Fitting a minibinder to an arginine-rich strand

An arginine on a β-strand, with a second arginine next to it and a third just beyond, gives this binding site its character. The loops around it supply a tyrosine, a phenylalanine and a pair of glycines. The target is a BPL/LPL catalytic domain-containing protein from a Verrucomicrobiota bacterium, and its partner is a 64-residue minibinder.

Target sequence: MIFAALTEVLDPEPHNAALNMALDEVLLASCTAPLLRVYRWAQPAVSFGYFGKVADVEAAWPGREMVRRWTGGGIVPHGTDVTYTLIVPRGCAFARRAPEESYRAIHEQLAVLLAAHGAEVRVTTIASNPISAACFENPARYDILAAEGKVAGAAQRRTRAGLLHQGSIQSVARPAEVGAQLGKTFTTMLTRRPLTPDELAAGNALAAAKYATEAWLRRV

Starting binder: MDEDLSLESLYEYFKKRVKNAELDEDDDDAVLVVEFNGGGYHVSFFFNEDTDPEFLLDFLEELE

Modelled complex:
């Protein structure tokens, strides 16, 4: 088990892309215990990493709602995936694990869950280089692969507040069931609470100030 | 020396070892953003005077 205890923050309303990214940052800033948020997108979207060039995203996904993530990594389509975030405060020992160790630990448990849902997957130990700017599913070390390609990947950010791990699981047969079971694969002491009105309000404010702005979206 | 690890010295160290490193000026605090080689882990780091020294040591150890 990765966490001694984990709280799932229930967020059933689909959100626009900027609000989804803002909520993760809001939750990291305020959390006192490890959190999981499984969430949905109000319309088809694409997220891309902090270093990503917005022109590459526009070329690969014309007309799709875009958001630059606070984490790094590549371009990820959303809408039919299981999108989740683990938010780990600095006081938790897991937030202090080395990046490779934390990434592998999360994905090893996720692979167990996917296998229990009938997927033939493995956690790769080999990274690949991008072939082109439009190549969205280049595997990184400890991504989860199936025969037909990458199934799950994630990106992390570590701040003074802790660890933010933003993940996506693609091509699952029963995404709602997989999403509902994520918390139980990470802990034996799972609790649940709703996203609060204050958290939502802070998320909307941060989205307007940062994630929804042209300055953030087009910083490179 | 606990606060002598400057973001600039860490930036110089990482830019030789990782695909993307940036000493970012867009946030309210200075941020060293690091992405591992070849599209590996997509990890961003925030380093300033509040950075937990044990976190930094654990990260540097992984890079060895």
């Amino acid at each position: 088990m990765i966490f001694a205890a984990l709280t799932e923050v229930l967020d059933p309303e689909p959100h626009n892309a900027a609000l989804n990214m803002a909520l993760d940052e809001v939750l990291l800033a305020s959390c006192t215990a490890p959190l999981l948020r499984v969430y949905r997108w109000a319309q088809p979207a694409v997220s891309f990493g902090y270093f990503g060039k917005v022109a590459d995203v526009e070329a690969a996904w014309p007309g799709r709602e875009m958001v630059r993530r606070w984490t790094g990594g590549g371009i990820v389509p959303h809408g039919t995936d299981v999108t989740y975030t683990l938010i780990v405060p600095r006081g938790c020992a897991f937030a202090r694990r080395a990046p490779e160790e934390s990434y592998r630990a999360i994905h090893e448990q996720l692979a167990v869950l996917l296998a229990a849902h009938g997927a033939e997957v493995r956690v790769t130990t080999i990274a690949s280089n991008p072939i082109s700017a439009a190549c969205f599913e280049n595997p990184a070390r400890y991504d989860i692969l199936a025969a037909e390609g990458k199934v799950a990947g994630a990106a992390q950010r570590r701040t003074r507040a802790g660890l933010l791990h933003q993940g996506s699981i693609q091509s699952v047969a029963r995404p709602a069931e997989v999403g509902a079971q994520l918390g139980k694969t990470f802990t034996t002491m799972l609790t649940r609470r709703p996203l609060t009105p204050d958290e939502l309000a802070a998320g909307n404010a941060l989205a307007a100030a940062k994630y929804a702005t042209e300055a953030w979206l087009r910083r490179v | 020396m606990d606060e002598d690890l400057s973001l600039e010295s860490l930036y110089e160290y990482f830019k030789k070892r990782v695909k993307n490193a940036e000493l970012d000026e867009d946030d309210d605090d200075a941020v060293l953003v690091v992405e591992f080689n070849g599209g590996g882990y997509h990890v961003s780091f925030f380093f300033n005077e509040d950075t937990d020294p044990e976190f930094l040591l654990d990260f540097l150890e992984e890079l060895e």

Every structure here is a prediction, and every binding outcome is computed from those structures, not measured.

In the starting model, the binder's third strand forms backbone hydrogen bonds with target Gln156 and Arg158, while its first and second strands lie against target Tyr50 and Phe51. Each design is made from, and compared with, the best one so far, called the parent.

The first design puts asparagine in place of binder Asp27, alanine in place of both Gly38 and Ser44, and leucine in place of Phe46. Predicted affinity decreases. In the parent, Ser44 and Phe46 pair with the target strand, whereas Asp27 and Gly38 have little contact. The third-strand substitutions are therefore plausible causes, but the variant cannot be placed reliably on the target.

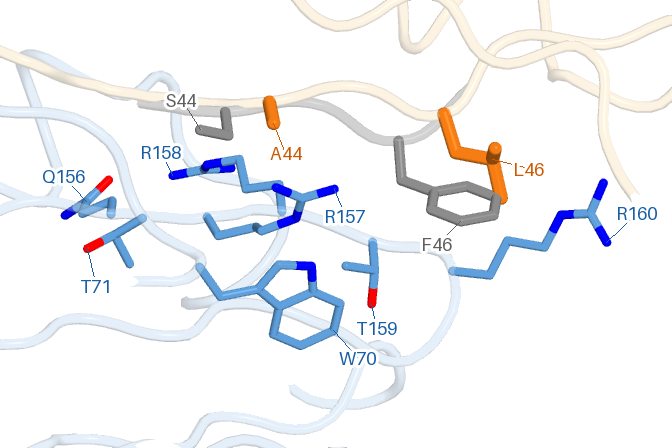
Alanine in place of Ser44 and leucine in place of Phe46 near target Gln156 to Arg160, with old side chains gray, new ones orange and target residues blue. Here and below, any dashes link polar atoms that lie close in one sampled model; the discussion ignores those that don't recur across predictions.

With leucine in place of binder Glu22 and isoleucine in place of His42, predicted affinity is lower. Glu22 hydrogen-bonds to target Tyr50 and forms a salt bridge with Arg219, while His42 rests on target Gly72, Gly73 and Ala155. Leucine cannot make the glutamate's polar contacts, which may matter, although the new binding geometry is uncertain.

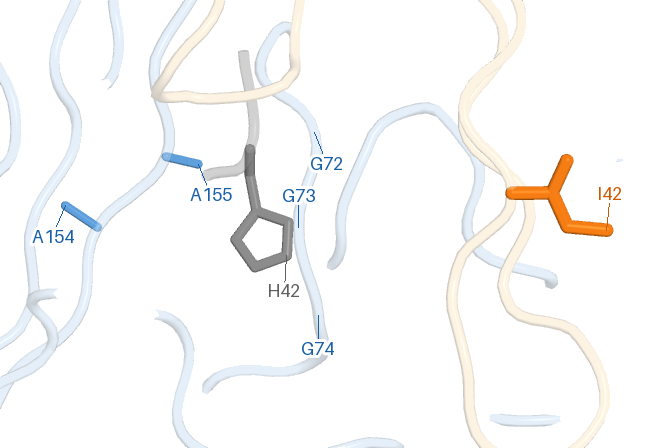
Isoleucine in place of His42, overlaid on the parent's pose beside target Gly72, Gly73 and Ala155.

Arginine in place of binder Glu22, together with asparagine in place of Asp24, lowers predicted affinity. Both first-strand acids hydrogen-bond to target Tyr50 in the parent. An arginine here could repel target Arg219, but no dependable model of the complex is available to show it.

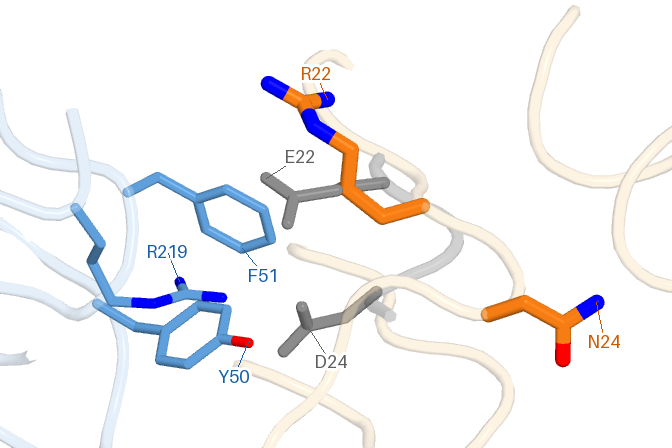
Arginine in place of Glu22 and asparagine in place of Asp24, near target Tyr50, Phe51 and Arg219.

The next design has asparagine in place of binder Asp24, serine in place of Glu35, methionine in place of Phe45 and leucine in place of Phe46. Its predicted affinity is lower. The parent's Glu35 touches target Phe51 and Gly73, and its phenylalanines cover target Arg158 to Arg160. Losing the rings may cost packing, but with the pose unresolved no single substitution can be blamed.

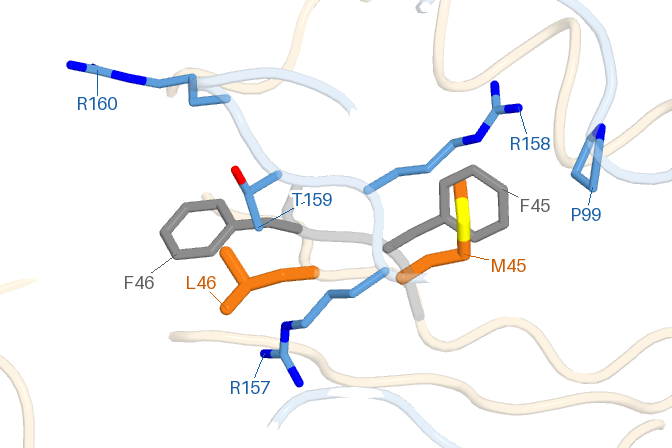
Methionine in place of Phe45 and leucine in place of Phe46, near target Pro99 and Arg157 to Arg160.

Isoleucine in place of binder Gly38, on its own, decreases predicted affinity. This second-strand glycine only grazes target Ala127, and the variant's placement is uncertain, so contacts offer no explanation. Perhaps the binder needs a backbone shape that a branched residue resists. The starting design remains the parent.

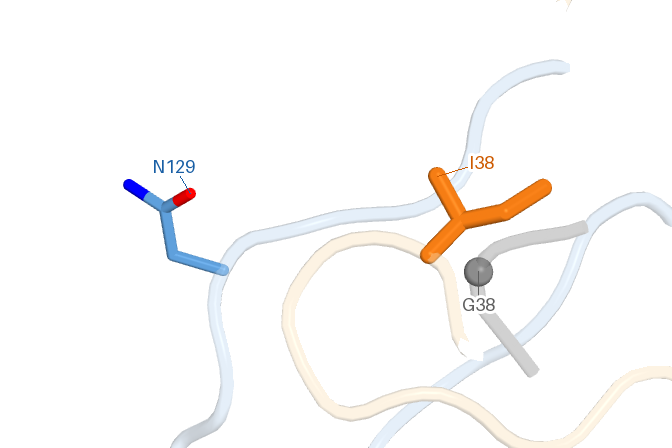
Isoleucine in place of Gly38, near target Asn129.

Another design combines glutamate in place of binder Asp29, isoleucine in place of Ser44, glutamine in place of Phe46 and glutamate in place of Asn48. Predicted affinity is much higher. Ile44 keeps the serine's backbone bonds and contact with target Arg157, and also reaches Tyr50, Phe51, Thr71 and Gly72. Binder Gln46 adds a hydrogen bond to target Arg157, and binder Glu48 settles against target Arg160, although position 29 loses its salt bridge there. On the binder's second helix, Phe55 gains contact with target Arg90 and Thr159 as Phe59 leaves target Pro99. Fuller packing and the new hydrogen bond probably help, but their shares cannot be separated. All four substitutions are carried forward.

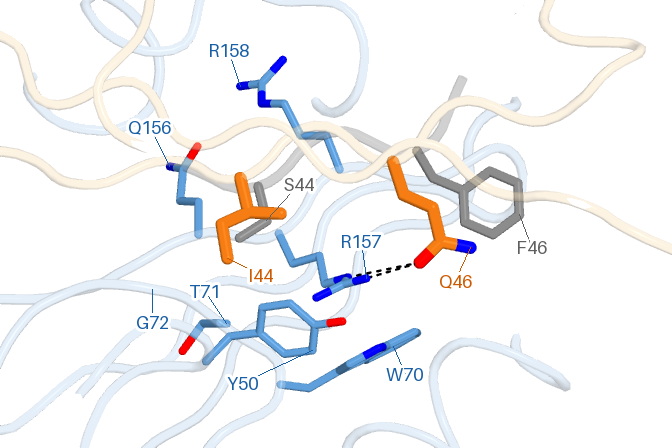
Isoleucine in place of Ser44 and glutamine in place of Phe46, with target Tyr50, Thr71, Gly72 and Arg157.

With isoleucine in place of binder Tyr41 and tyrosine in place of Phe45, predicted affinity increases. Position 41 stays against target Glu100 and Tyr103 but gives up Pro99, while the ring at 45 still lies on target Pro99 and Arg158. These contacts do not explain the gain. This design becomes the parent.

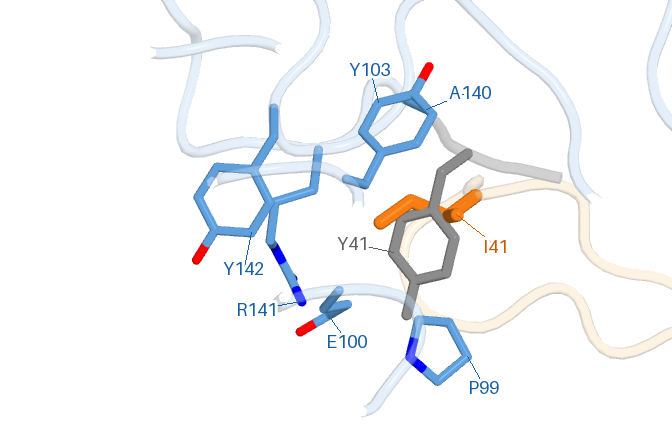
Isoleucine in place of Tyr41, beside target Pro99, Glu100 and Tyr103.

Glutamine in place of binder Glu48 and arginine in place of Phe55 give a lower predicted affinity. A hydrogen bond replaces the salt bridge from Glu48 to target Arg160. Arg55 bonds to the backbone of target Arg158, but loses the ring's packing against Arg90, Arg158 and Thr159. Both substitutions make the binder more positive, which probably suits this surface poorly.

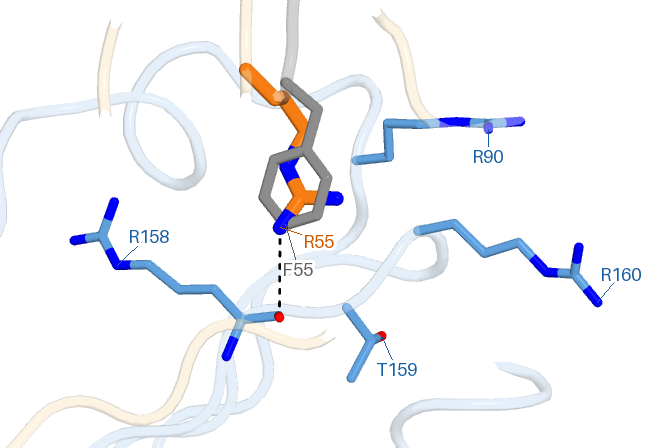
Arginine in place of Phe55, among target Arg90, Arg158, Thr159 and Arg160.

The following design carries serine in place of binder Glu35, glutamate in place of Tyr45, leucine in place of Phe55 and alanine in place of Asp58. Predicted affinity decreases sharply, and no trustworthy pose emerges. In the parent, Tyr45 and Phe55 both rest on target Arg158. Aromatic rings pack well against arginine, so their removal is a likely, though unisolated, cause.

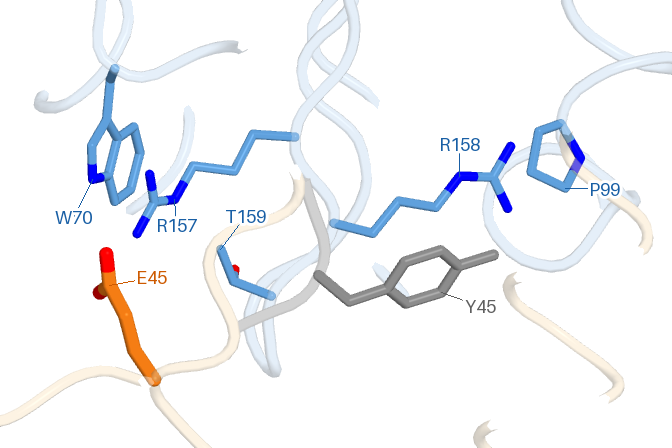
Glutamate in place of Tyr45, overlaid on the parent's pose near target Pro99 and Arg158.

Isoleucine in place of binder His42, now alone, increases predicted affinity. The backbone bond to target Gln156 persists, and contact extends from Gly73 to Gly72 as well. A branched, nonpolar side chain may fit more closely against this glycine loop. The substitution is kept. Its result suggests that leucine at 22 caused the earlier paired loss, though the parent has changed since then.

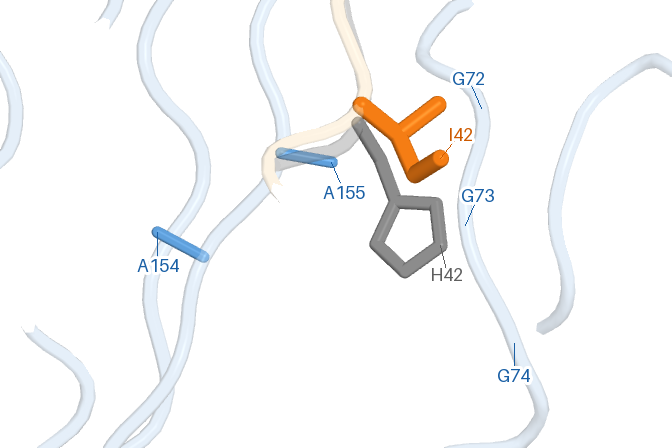
Isoleucine in place of His42, beside target Gly72, Gly73 and Gly74.

With valine in place of binder Gln46, predicted affinity is much lower. Valine preserves the backbone bond to target Arg158 and the packing against Arg157 and Thr159, but cannot form the side-chain hydrogen bond to Arg157. That bond appears to be important, and packing alone seems unable to replace it.

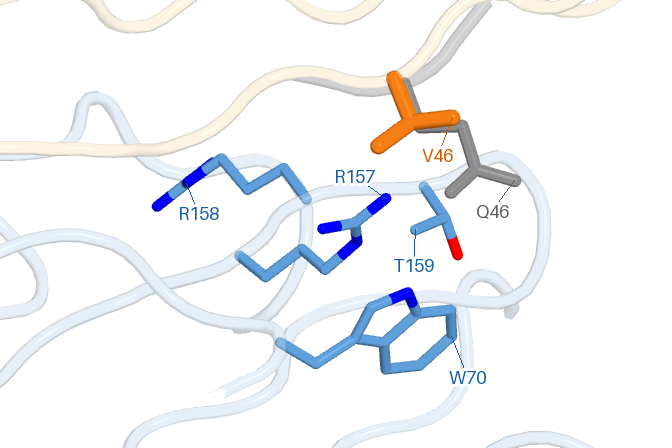
Valine in place of Gln46, beside target Arg157, Arg158 and Thr159.

Aspartate in place of binder Tyr45 greatly decreases predicted affinity. The residue leaves target Arg158 for a salt bridge with Arg160, and the whole binder shifts. Some new contacts form, but binder Ile41 loses target Tyr103 and binder Ile42 loses target Gly72. A complementary charge seems a poor exchange for a ring that helps seat the strand.

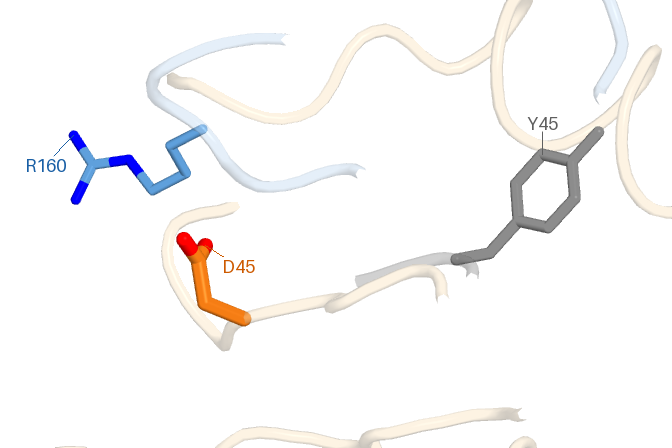
Aspartate in place of Tyr45 near target Arg160, with the parent overlaid on the new pose.

Next come glycine in place of binder Asp2, alanine in place of both Val33 and Glu62, and aspartate in place of Gly39. Predicted affinity is higher. Asp39, in a loop, retains the backbone bond to target Arg141 and adds packing and a salt bridge with it. Position 2 has no lasting contact, Ala33 largely withdraws from target Tyr50 and Phe51, and Ala62 keeps only target Pro99. Binder Phe36 gains contact with target Glu100. The salt bridge may account for the gain, as may removing an acid near Glu100. All four substitutions pass into the new parent.

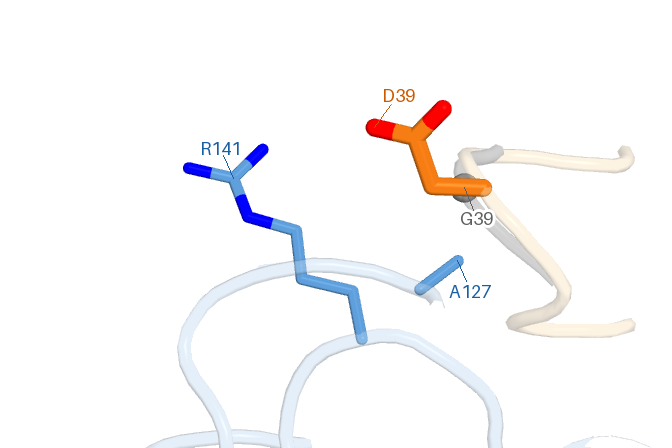
Aspartate in place of Gly39, near target Ala127 and Arg141.

Glutamate in place of binder Asp26 leaves predicted affinity essentially unchanged. Neither loop residue touches the target consistently, and a salt bridge appearing between binder Asp24 and target Arg219 brings no evident benefit. The parent keeps Asp26.

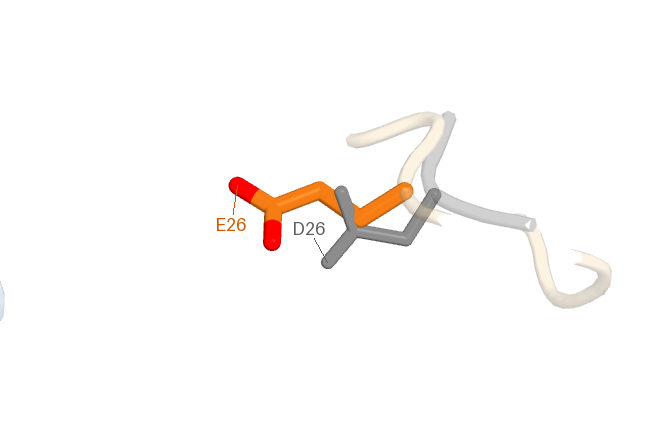
Glutamate in place of Asp26, with no target residue near enough to be drawn.

A design with threonine in place of binder Ala21, valine in place of Ile42, leucine in place of Tyr45 and lysine in place of Glu48 has far lower predicted affinity. Ala21 only brushes target Phe51, but the other substitutions shorten the side chain on the target's glycine loop, remove the ring on Arg158 and reverse the charge facing Arg160. Any of these could contribute, and the modelled complex is too uncertain to distinguish them.

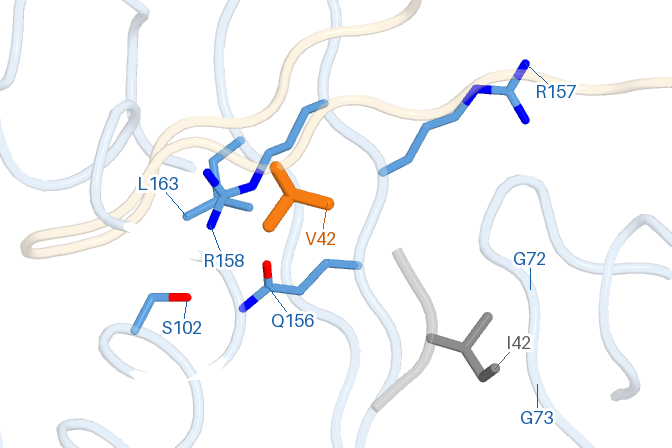
Valine in place of Ile42, overlaid on the parent's pose near target Gly72, Gly73 and Gln156.

The best design overall is thus the one that introduces Gly2, Ala33, Asp39 and Ala62, inheriting Glu29, Ile41, Ile42, Ile44, Tyr45, Gln46 and Glu48. Its predicted affinity is much higher than that of the starting binder, and its interface is modelled with confidence.

Final binder: MGEDLSLESLYEYFKKRVKNAELDEDDDEAVLAVEFNGDGIIVIYQFEEDTDPEFLLDFLEALE

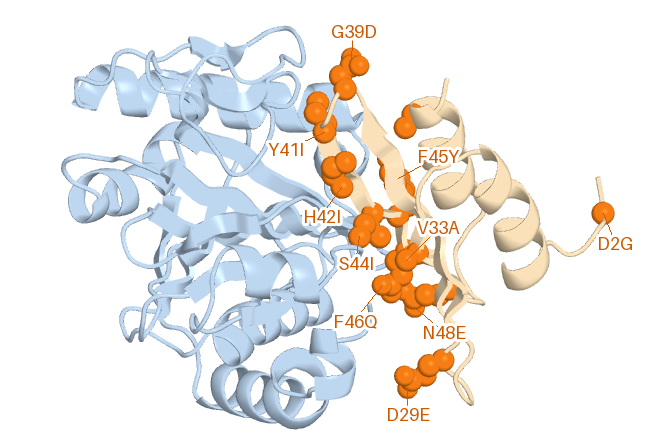
The final complex, with the target pale blue, the binder pale orange and side chains that differ from the start as orange spheres.

The predictions favor a binder whose third strand pairs with the backbone of target Gln156 and Arg158. Along that strand they favor isoleucine at 42 against the target's glycine loop, an aromatic ring at 45 against target Pro99 and Arg158, and glutamine at 46 to hydrogen-bond with target Arg157. Isoleucines at 41 and 44 supply nonpolar contact with target Tyr103 and with Tyr50 and Phe51, respectively, although neither is tested alone.

Around this core, the favored design sets binder Phe55 against target Arg90 and Arg158, and places acids at 22, 39, 48, 50, 54 and 58 opposite the target's arginines. Support for these comes from modelled contacts and, for some, from combined substitutions. The predictions argue against positive charge at binder positions 22, 48 and 55, a bulky residue in place of Gly38, and especially an acid at 45 or a short nonpolar side chain at 46.